# A nanobody against the strands and helices of TFB5

A lone histidine sits among acidic side chains on the strands of TFB5, beside a hydrophobic patch that extends onto the helices. The target was this protein, general transcription and DNA repair factor IIH subunit TFB5 from Dothideomycetidae, and the binder was a 120-residue nanobody. All structures and binding outcomes here were computed by a predictive model, and none was measured.

Target sequence: MPRAVAGVLVECDPSIKAILIKIDTEHNHDFIVEDIDDEHVLVKNMKQDELKRLLKEALKDTVKEPEEGSESD

Starting nanobody: EVQLVESGGGVVQPGGSLRLSCAASGFTFSSHDMYWYRQAAGIERELIAAITRRGNTYYVDSVKGRFTISRDNSENTMYLQMNSLRAEDTGLYYCATSFGYWISPPDYYWGQGTLVTVSS

Folding the sequences together gives this model.
Amino acid sequence: MPRAVAGVLVECDPSIKAILIKIDTEHNHDFIVEDIDDEHVLVKNMKQDELKRLLKEALKDTVKEPEEGSESD
Amino acid sequence: EVQLVESGGGVVQPGGSLRLSCAASGFTFSSHDMYWYRQAAGIERELIAAITRRGNTYYVDSVKGRFTISRDNSENTMYLQMNSLRAEDTGLYYCATSFGYWISPPDYYWGQGTLVTVSS
């Protein structure tokens, strides 16, 4: 059964959006369907989990987390 | 309780027009992005138009230039103006919104849908 490509509207701050655009460019524009505004991009629904994973990897080096995760208190 | 109620569906001939409405309640409407989805027989529900809380819009190519999404925050209502309707536009049209961060993921809330039938 043929299906249209479903999209999901992603809201994020501009710094996160810039990282998402960089990731998309590095992956032959495989993730982002449309750049909507400074805080929104439209992402292929089927690809959003992989994009989340790549974003988490890209953010790993900004802050070293505490061992116990006590920051939540 | 989040509630979304669609209205305005009906039967029209090809080339005709319809205006759908989505009345929202139970949340701060002006703070949320809003969506129209369409579900044709035998296909999964698809996003066809979105409007951000700031009023910027998105349309899939198949409706771009024919459909116009809008919102009236004073009335807690979103609209979809559908012009130049085609048989392929036949389906259930759902109003939707989302809560939460994309990474976590968000929860979606849906209306019951309003049926649009385009036939000669």

Numbering runs sequentially along each chain and follows no antibody scheme. In the starting model, the binder's CDR1 and CDR2 loops met that histidine, target His40, and its neighbours, while CDR3 reached the helices. Each mutant was made from the current lead, initially the starting nanobody, and compared with it.

## CDR2 and the tip of CDR3

The first mutant combined Arg53 to Gln with Trp102 to Gln, and predicted binding was much weaker. Arg53 had formed salt bridges with target Glu11 and Glu39. Trp102 had nestled against target Val10, Leu20, Leu51 and Lys52, with hydrogen bonds to Gln48 and Lys52. The mutant could not be placed reliably, and this pair alone could not show which substitution mattered.

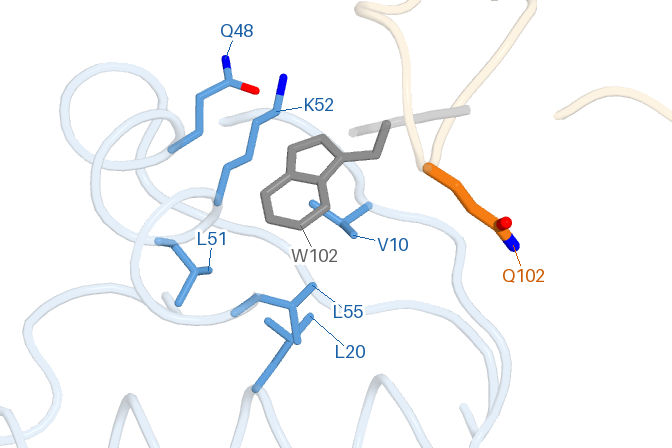
Trp102 to Gln overlaid on the earlier pose, with the old side chain gray, the new one orange and target residues including Val10, Leu20 and Leu51 blue. In every panel, a dashed line is a polar contact in that particular model; a bond that most other predictions lack is treated as absent in the text.

Arg53 to Gly left predicted binding about the same, and the current lead was retained. Both salt bridges disappeared, while binder Arg54 gained one with target Asp38 and binder Ile103 reached target Leu55. Arg53 thus seemed dispensable, which pointed to the lost tryptophan as the likelier problem in the first mutant.

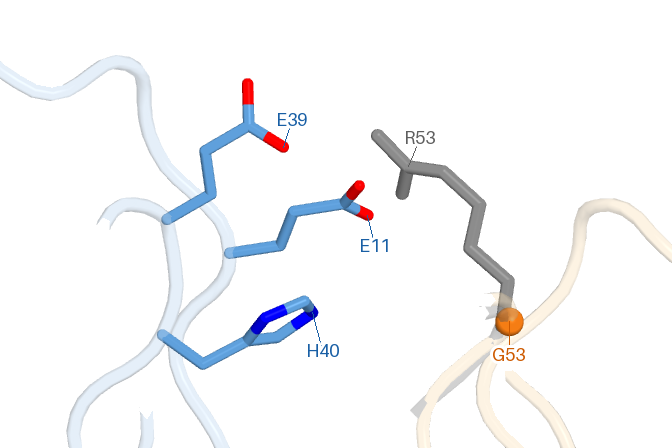
Arg53 to Gly beside target Glu11, Glu39 and His40.

With Tyr58 to Arg, the modelled interaction got far weaker. The ring had rested on target Glu34, Ile36 and Leu42, and no dependable pose emerged without it. Arginine might complement the glutamate, but it probably covered the two hydrophobic side chains poorly.

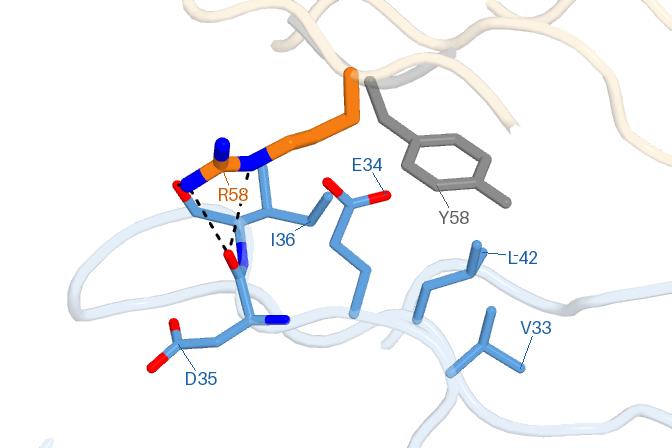
Tyr58 to Arg beside target Glu34, Ile36 and Leu42.

Ile103 to Asp was predicted to weaken binding. Isoleucine had leaned against target Lys52 and Lys56, whereas the mutant's placement was uncertain. Lysine has a long hydrocarbon stem beneath its charge, so this surface may have favored nonpolar packing over a short acid.

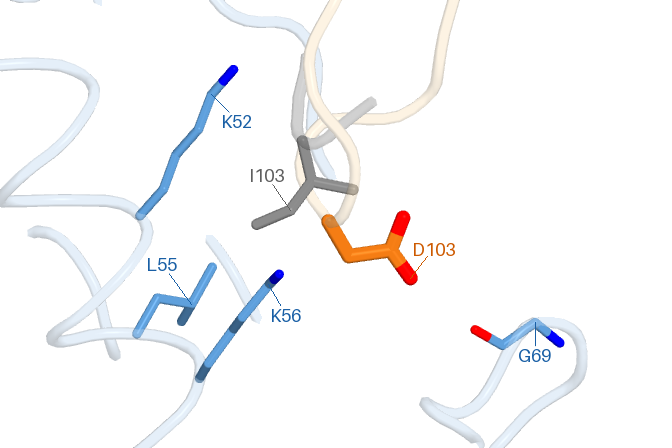
Ile103 to Asp near target Lys52, Leu55 and Lys56.

Arg54 to Gly was predicted to strengthen binding, and this mutant became the current lead. It gave up a salt bridge with target Glu39 and made no lasting contact in return, so the contacts did not explain the gain. Glycine may have allowed an easier turn in CDR2.

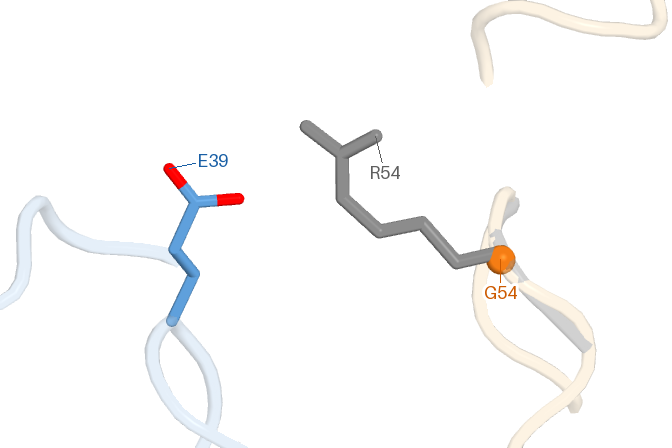
Arg54 to Gly near target Glu39.

## Along CDR3

Tyr108 to Val made predicted binding much weaker. Tyrosine had only grazed target Val8, too little to explain why the mutant lacked a well-defined pose. The ring may instead have supported the shape of CDR3.

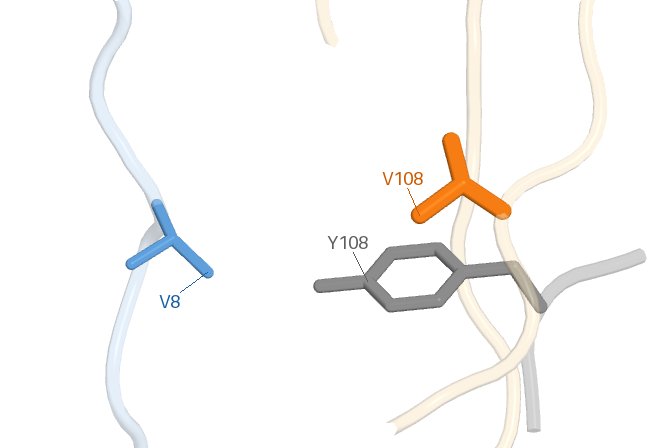
Tyr108 to Val beside target Val8.

When Thr57 to Ile was paired with Ile103 to Pro, the modelled interaction got weaker. Position 57 lost a marginal contact with target Ile36. In the current lead, Ile103 had covered target Lys52, Leu55 and Lys56, but proline kept only Leu55. Binder Trp102 also lost its hydrogen bonds to target Gln48 and Lys52 and gained a main-chain bond with Glu11, suggesting that the loop had moved.

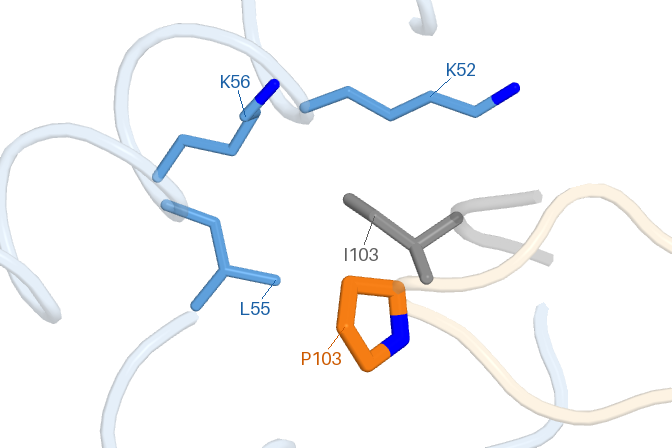
Ile103 to Pro against target Lys52, Leu55 and Lys56.

Predicted binding was far weaker with Tyr108 to Ile. The light touch on target Val8 again gave way to an uncertain pose. Two branched aliphatic residues had now fared alike, implying that hydrophobicity alone could not replace the tyrosine.

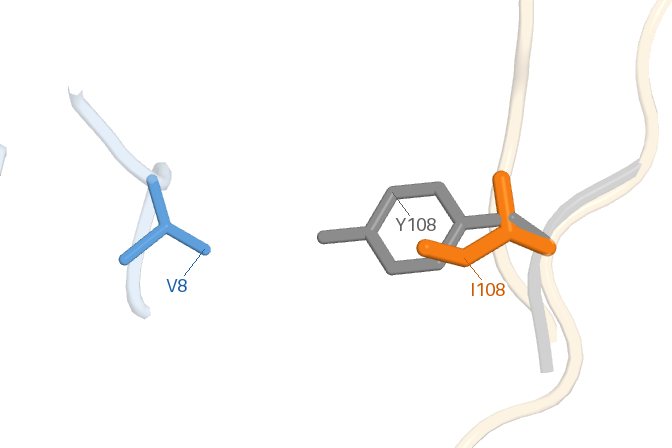
Tyr108 to Ile overlaid on the earlier pose, near target Val8.

## CDR1 and the target's histidine

Asp33 to Gln greatly weakened the modelled interaction. Aspartate had fitted against target Leu9 and His40 and hydrogen bonded to the histidine, despite the like charge of nearby target Glu11. Glutamine removed that charge, yet no reliable complex was predicted.

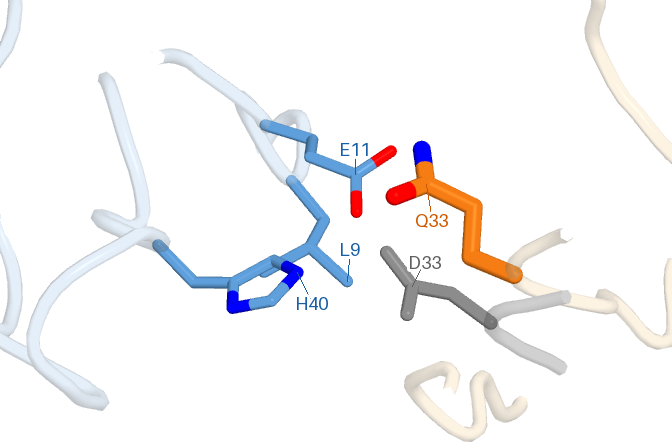
Asp33 to Gln among target Leu9, Glu11 and His40.

For Asp33 to Tyr, predicted binding was also much weaker. The pose was unresolved, perhaps because a bulky ring could not reproduce the short aspartate's approach to target His40.

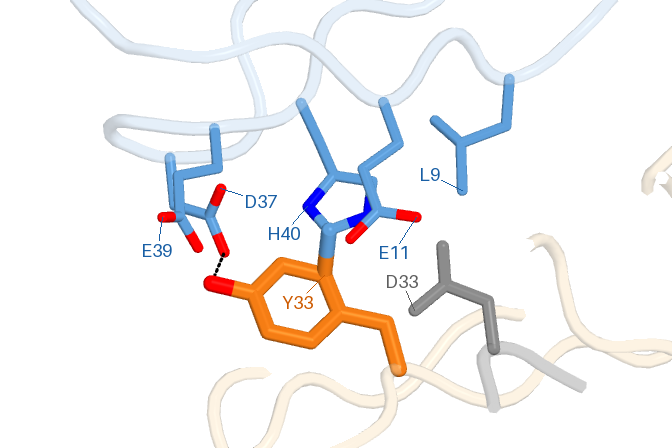
Asp33 to Tyr near target Leu9, Asp37 and His40.

Asp33 to Arg was predicted to weaken binding sharply. A positive charge might seem suited to the target's surrounding acids, but this mutant had no convincing placement either. Size and hydrogen-bond geometry appeared to count for more than charge here.

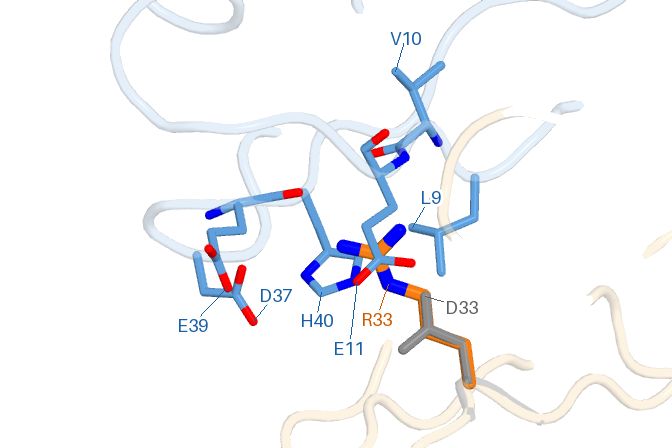
Asp33 to Arg overlaid on the earlier pose, near target Glu11, Glu39 and His40.

Combining Asp33 to Val with Trp102 to Lys made the modelled interaction far weaker. Valine's side chain could not hydrogen bond to target His40, and lysine brought a charge where the indole had covered hydrophobic residues. Either could have caused the loss of a clear pose.

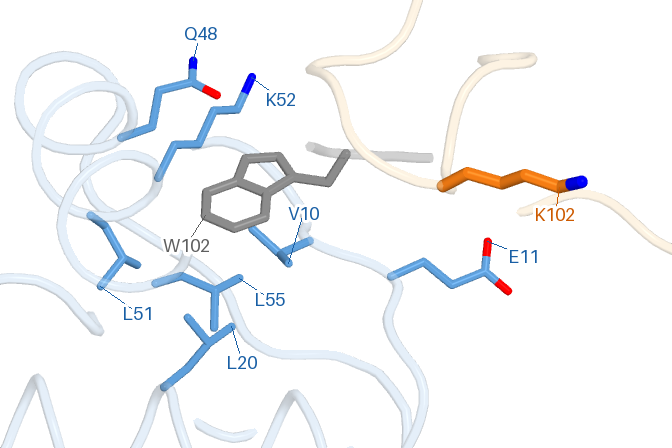
Trp102 to Lys overlaid on the earlier pose, among target Val10, Leu20 and Leu51.

## CDR3 against the helix

Ile103 to Pro, on its own, gave weaker predicted binding. Packing against target Lys52, Leu55 and Lys56 dwindled to faint contacts with Leu55 and Leu59. Binder Trp102 traded hydrogen bonds just as it had in the earlier proline mutant, so proline was sufficient for that rearrangement, plausibly by restricting the backbone.

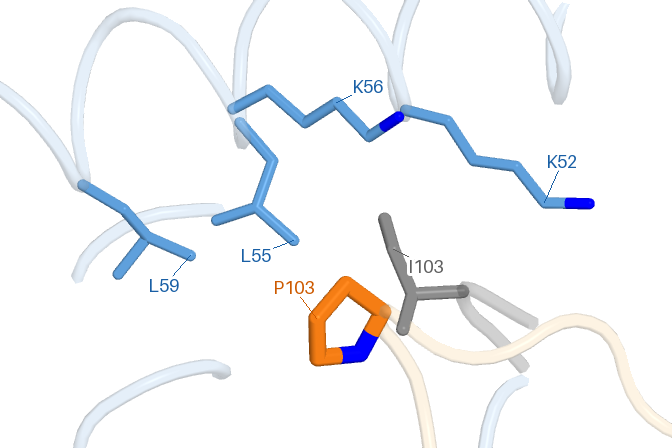
Ile103 to Pro near target Lys52, Leu55, Lys56 and Leu59.

Phe29 to Ile together with Ile103 to Pro was predicted to weaken binding. Neither residue at position 29 engaged the target steadily, and proline now lay against target Ile16 and Leu59. Binder Trp102 made the same trade, and binder Asp33 lost its packing with target Leu9. Proline alone could have accounted for the outcome.

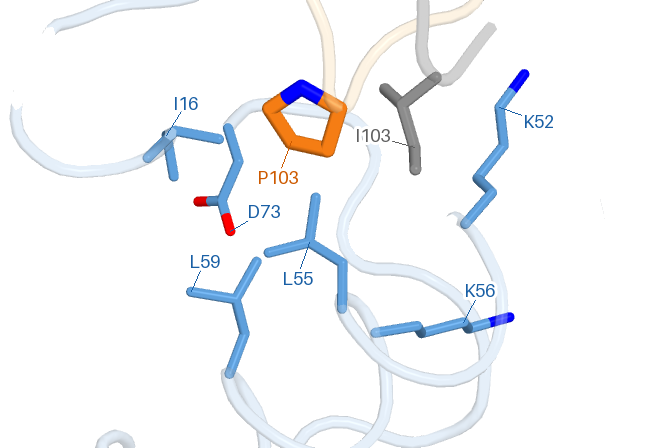
Ile103 to Pro with target Ile16, Leu55 and Leu59.

## The central strand and its neighbours

With Arg53 to Lys, the modelled interaction got stronger, and the substitution joined Gly54 in the current lead. In the Gly54 background, arginine had only brushed target Glu11, whereas lysine formed a salt bridge with it. Binder Trp102 also gained a main-chain hydrogen bond with that glutamate, this time keeping its bonds to the helix. The shorter cation may have matched the distance better.

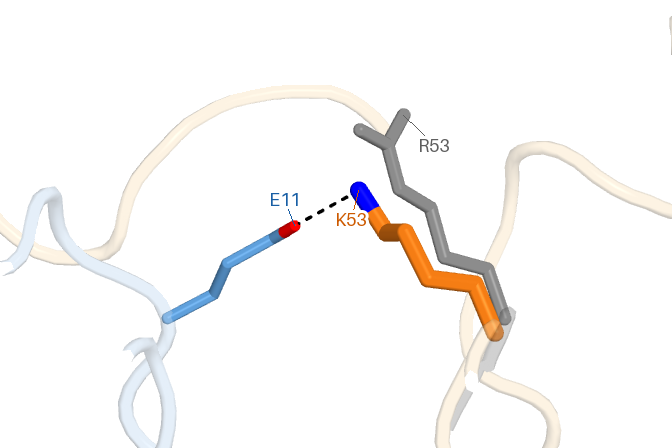
Arg53 to Lys beside target Glu11.

Tyr35 to Trp gave much weaker predicted binding. Both rings contacted target Leu9, but the nanobody shifted. Binder Tyr101 came away from target Glu11 and Cys12, and binder Trp102 lost its new main-chain bond. The larger ring probably pushed CDR3 out of position.

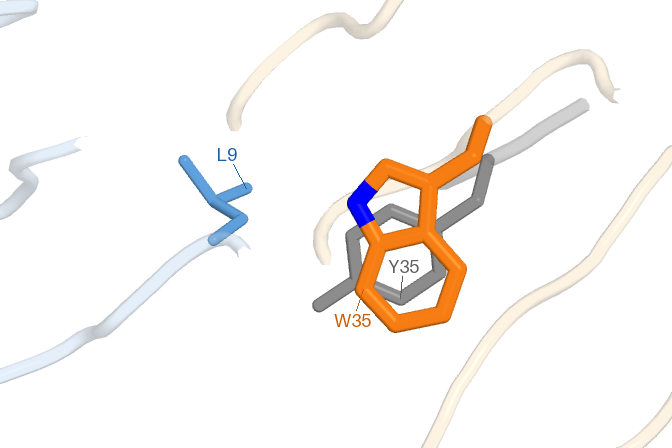
Tyr35 to Trp against target Leu9.

The pair Thr52 to Ile and Trp102 to Arg was predicted to weaken binding greatly. Threonine had hydrogen bonded to target Asp37 and rested on His40, and isoleucine lacked its hydroxyl. Arginine, like glutamine and lysine before it, seemed ill suited to the tryptophan's hydrophobic site. No trustworthy pose remained, and the two effects could not be separated.

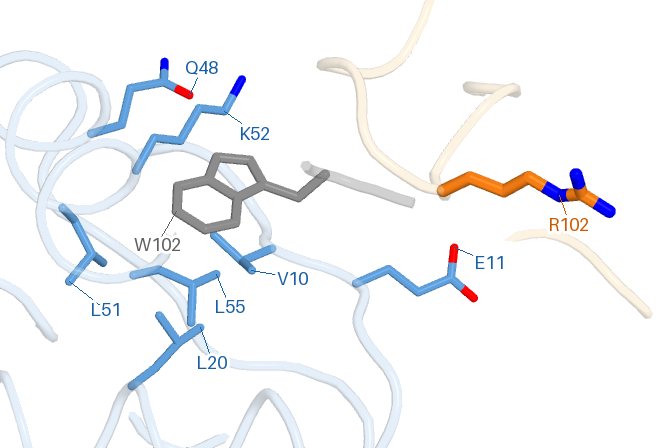
Trp102 to Arg overlaid on the earlier pose, among target Val10, Leu20 and Leu51.

The pair Thr57 to Ile and Tyr101 to Arg made predicted binding stronger, and both entered the current lead. Position 57 skimmed target Glu34 and Ile36 before and after. Arg101 kept the tyrosine's packing against target Glu11 and Cys12 and added salt bridges with Glu11, Asp13 and Glu39. That charge match was the likelier cause, although Arg101 was never tested alone.

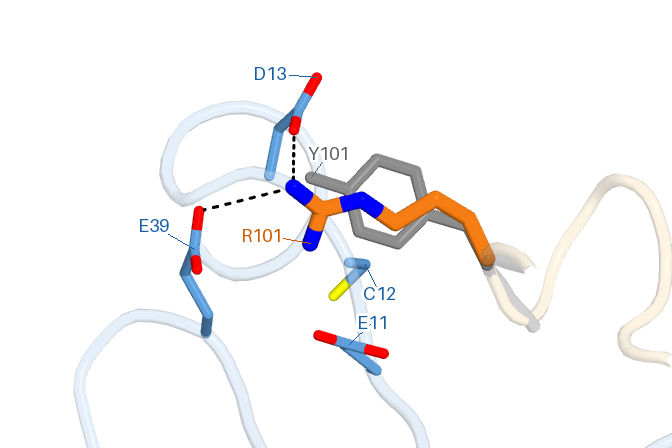
Tyr101 to Arg among target Glu11, Cys12, Asp13 and Glu39.

After Ile103 to Phe, the modelled interaction got far weaker. Isoleucine had sat against target Leu55 and Lys56, and the mutant could not be positioned with confidence. Since phenylalanine is also hydrophobic, shape probably mattered here as well.

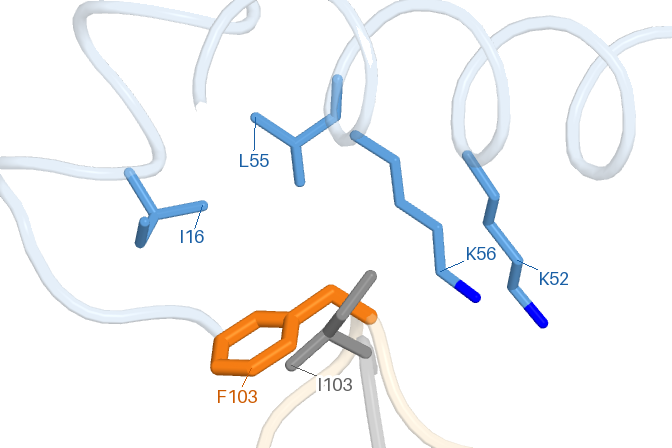
Ile103 to Phe near target Ile16, Lys52, Leu55 and Lys56.

## The whole interface

The best design carried Arg53 to Lys, Arg54 to Gly, Thr57 to Ile and Tyr101 to Arg. Its predicted binding was much stronger than that of the starting nanobody, and its interface was modelled with confidence.

Final nanobody: EVQLVESGGGVVQPGGSLRLSCAASGFTFSSHDMYWYRQAAGIERELIAAITKGGNIYYVDSVKGRFTISRDNSENTMYLQMNSLRAEDTGLYYCATSFGRWISPPDYYWGQGTLVTVSS

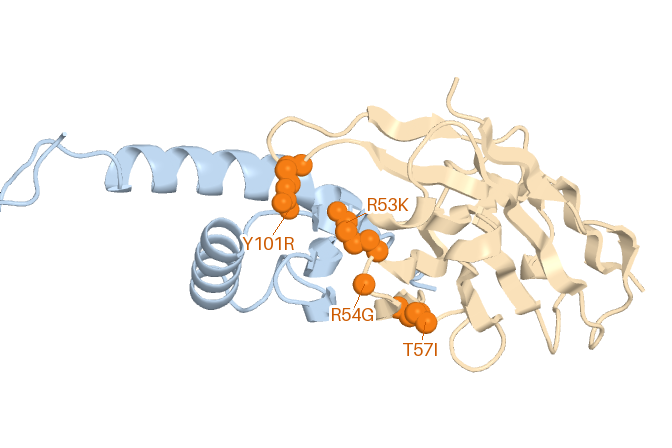
The final complex, with the target pale blue, the binder pale orange and side chains that differ from the start as orange spheres.

The predictions favored a closely fitted hydrophobic centre. Binder Trp102 spanned target Val10, Leu20 and Leu51 and hydrogen bonded to both strand and helix, although it was only ever replaced alongside another residue. Beside it, the branched, nonpolar Ile103 suited target Leu55 and Lys56. On the strands, the favored binder residues were Tyr58 over target Ile36 and Leu42, Tyr35 on target Leu9, and the short, polar Asp33 and Thr52 at target His40.

Around target Glu11, the predictions favored well-placed positive charge from binder Lys53 and probably Arg101, with glycine rather than arginine at 54. They disfavored longer side chains at binder position 33, bulkier rings at 35 or 103, proline at 103, and branched aliphatic replacements for Tyr108, despite its minimal contact. They also argued against giving up the packing at 58 or 103 merely to match a nearby charge.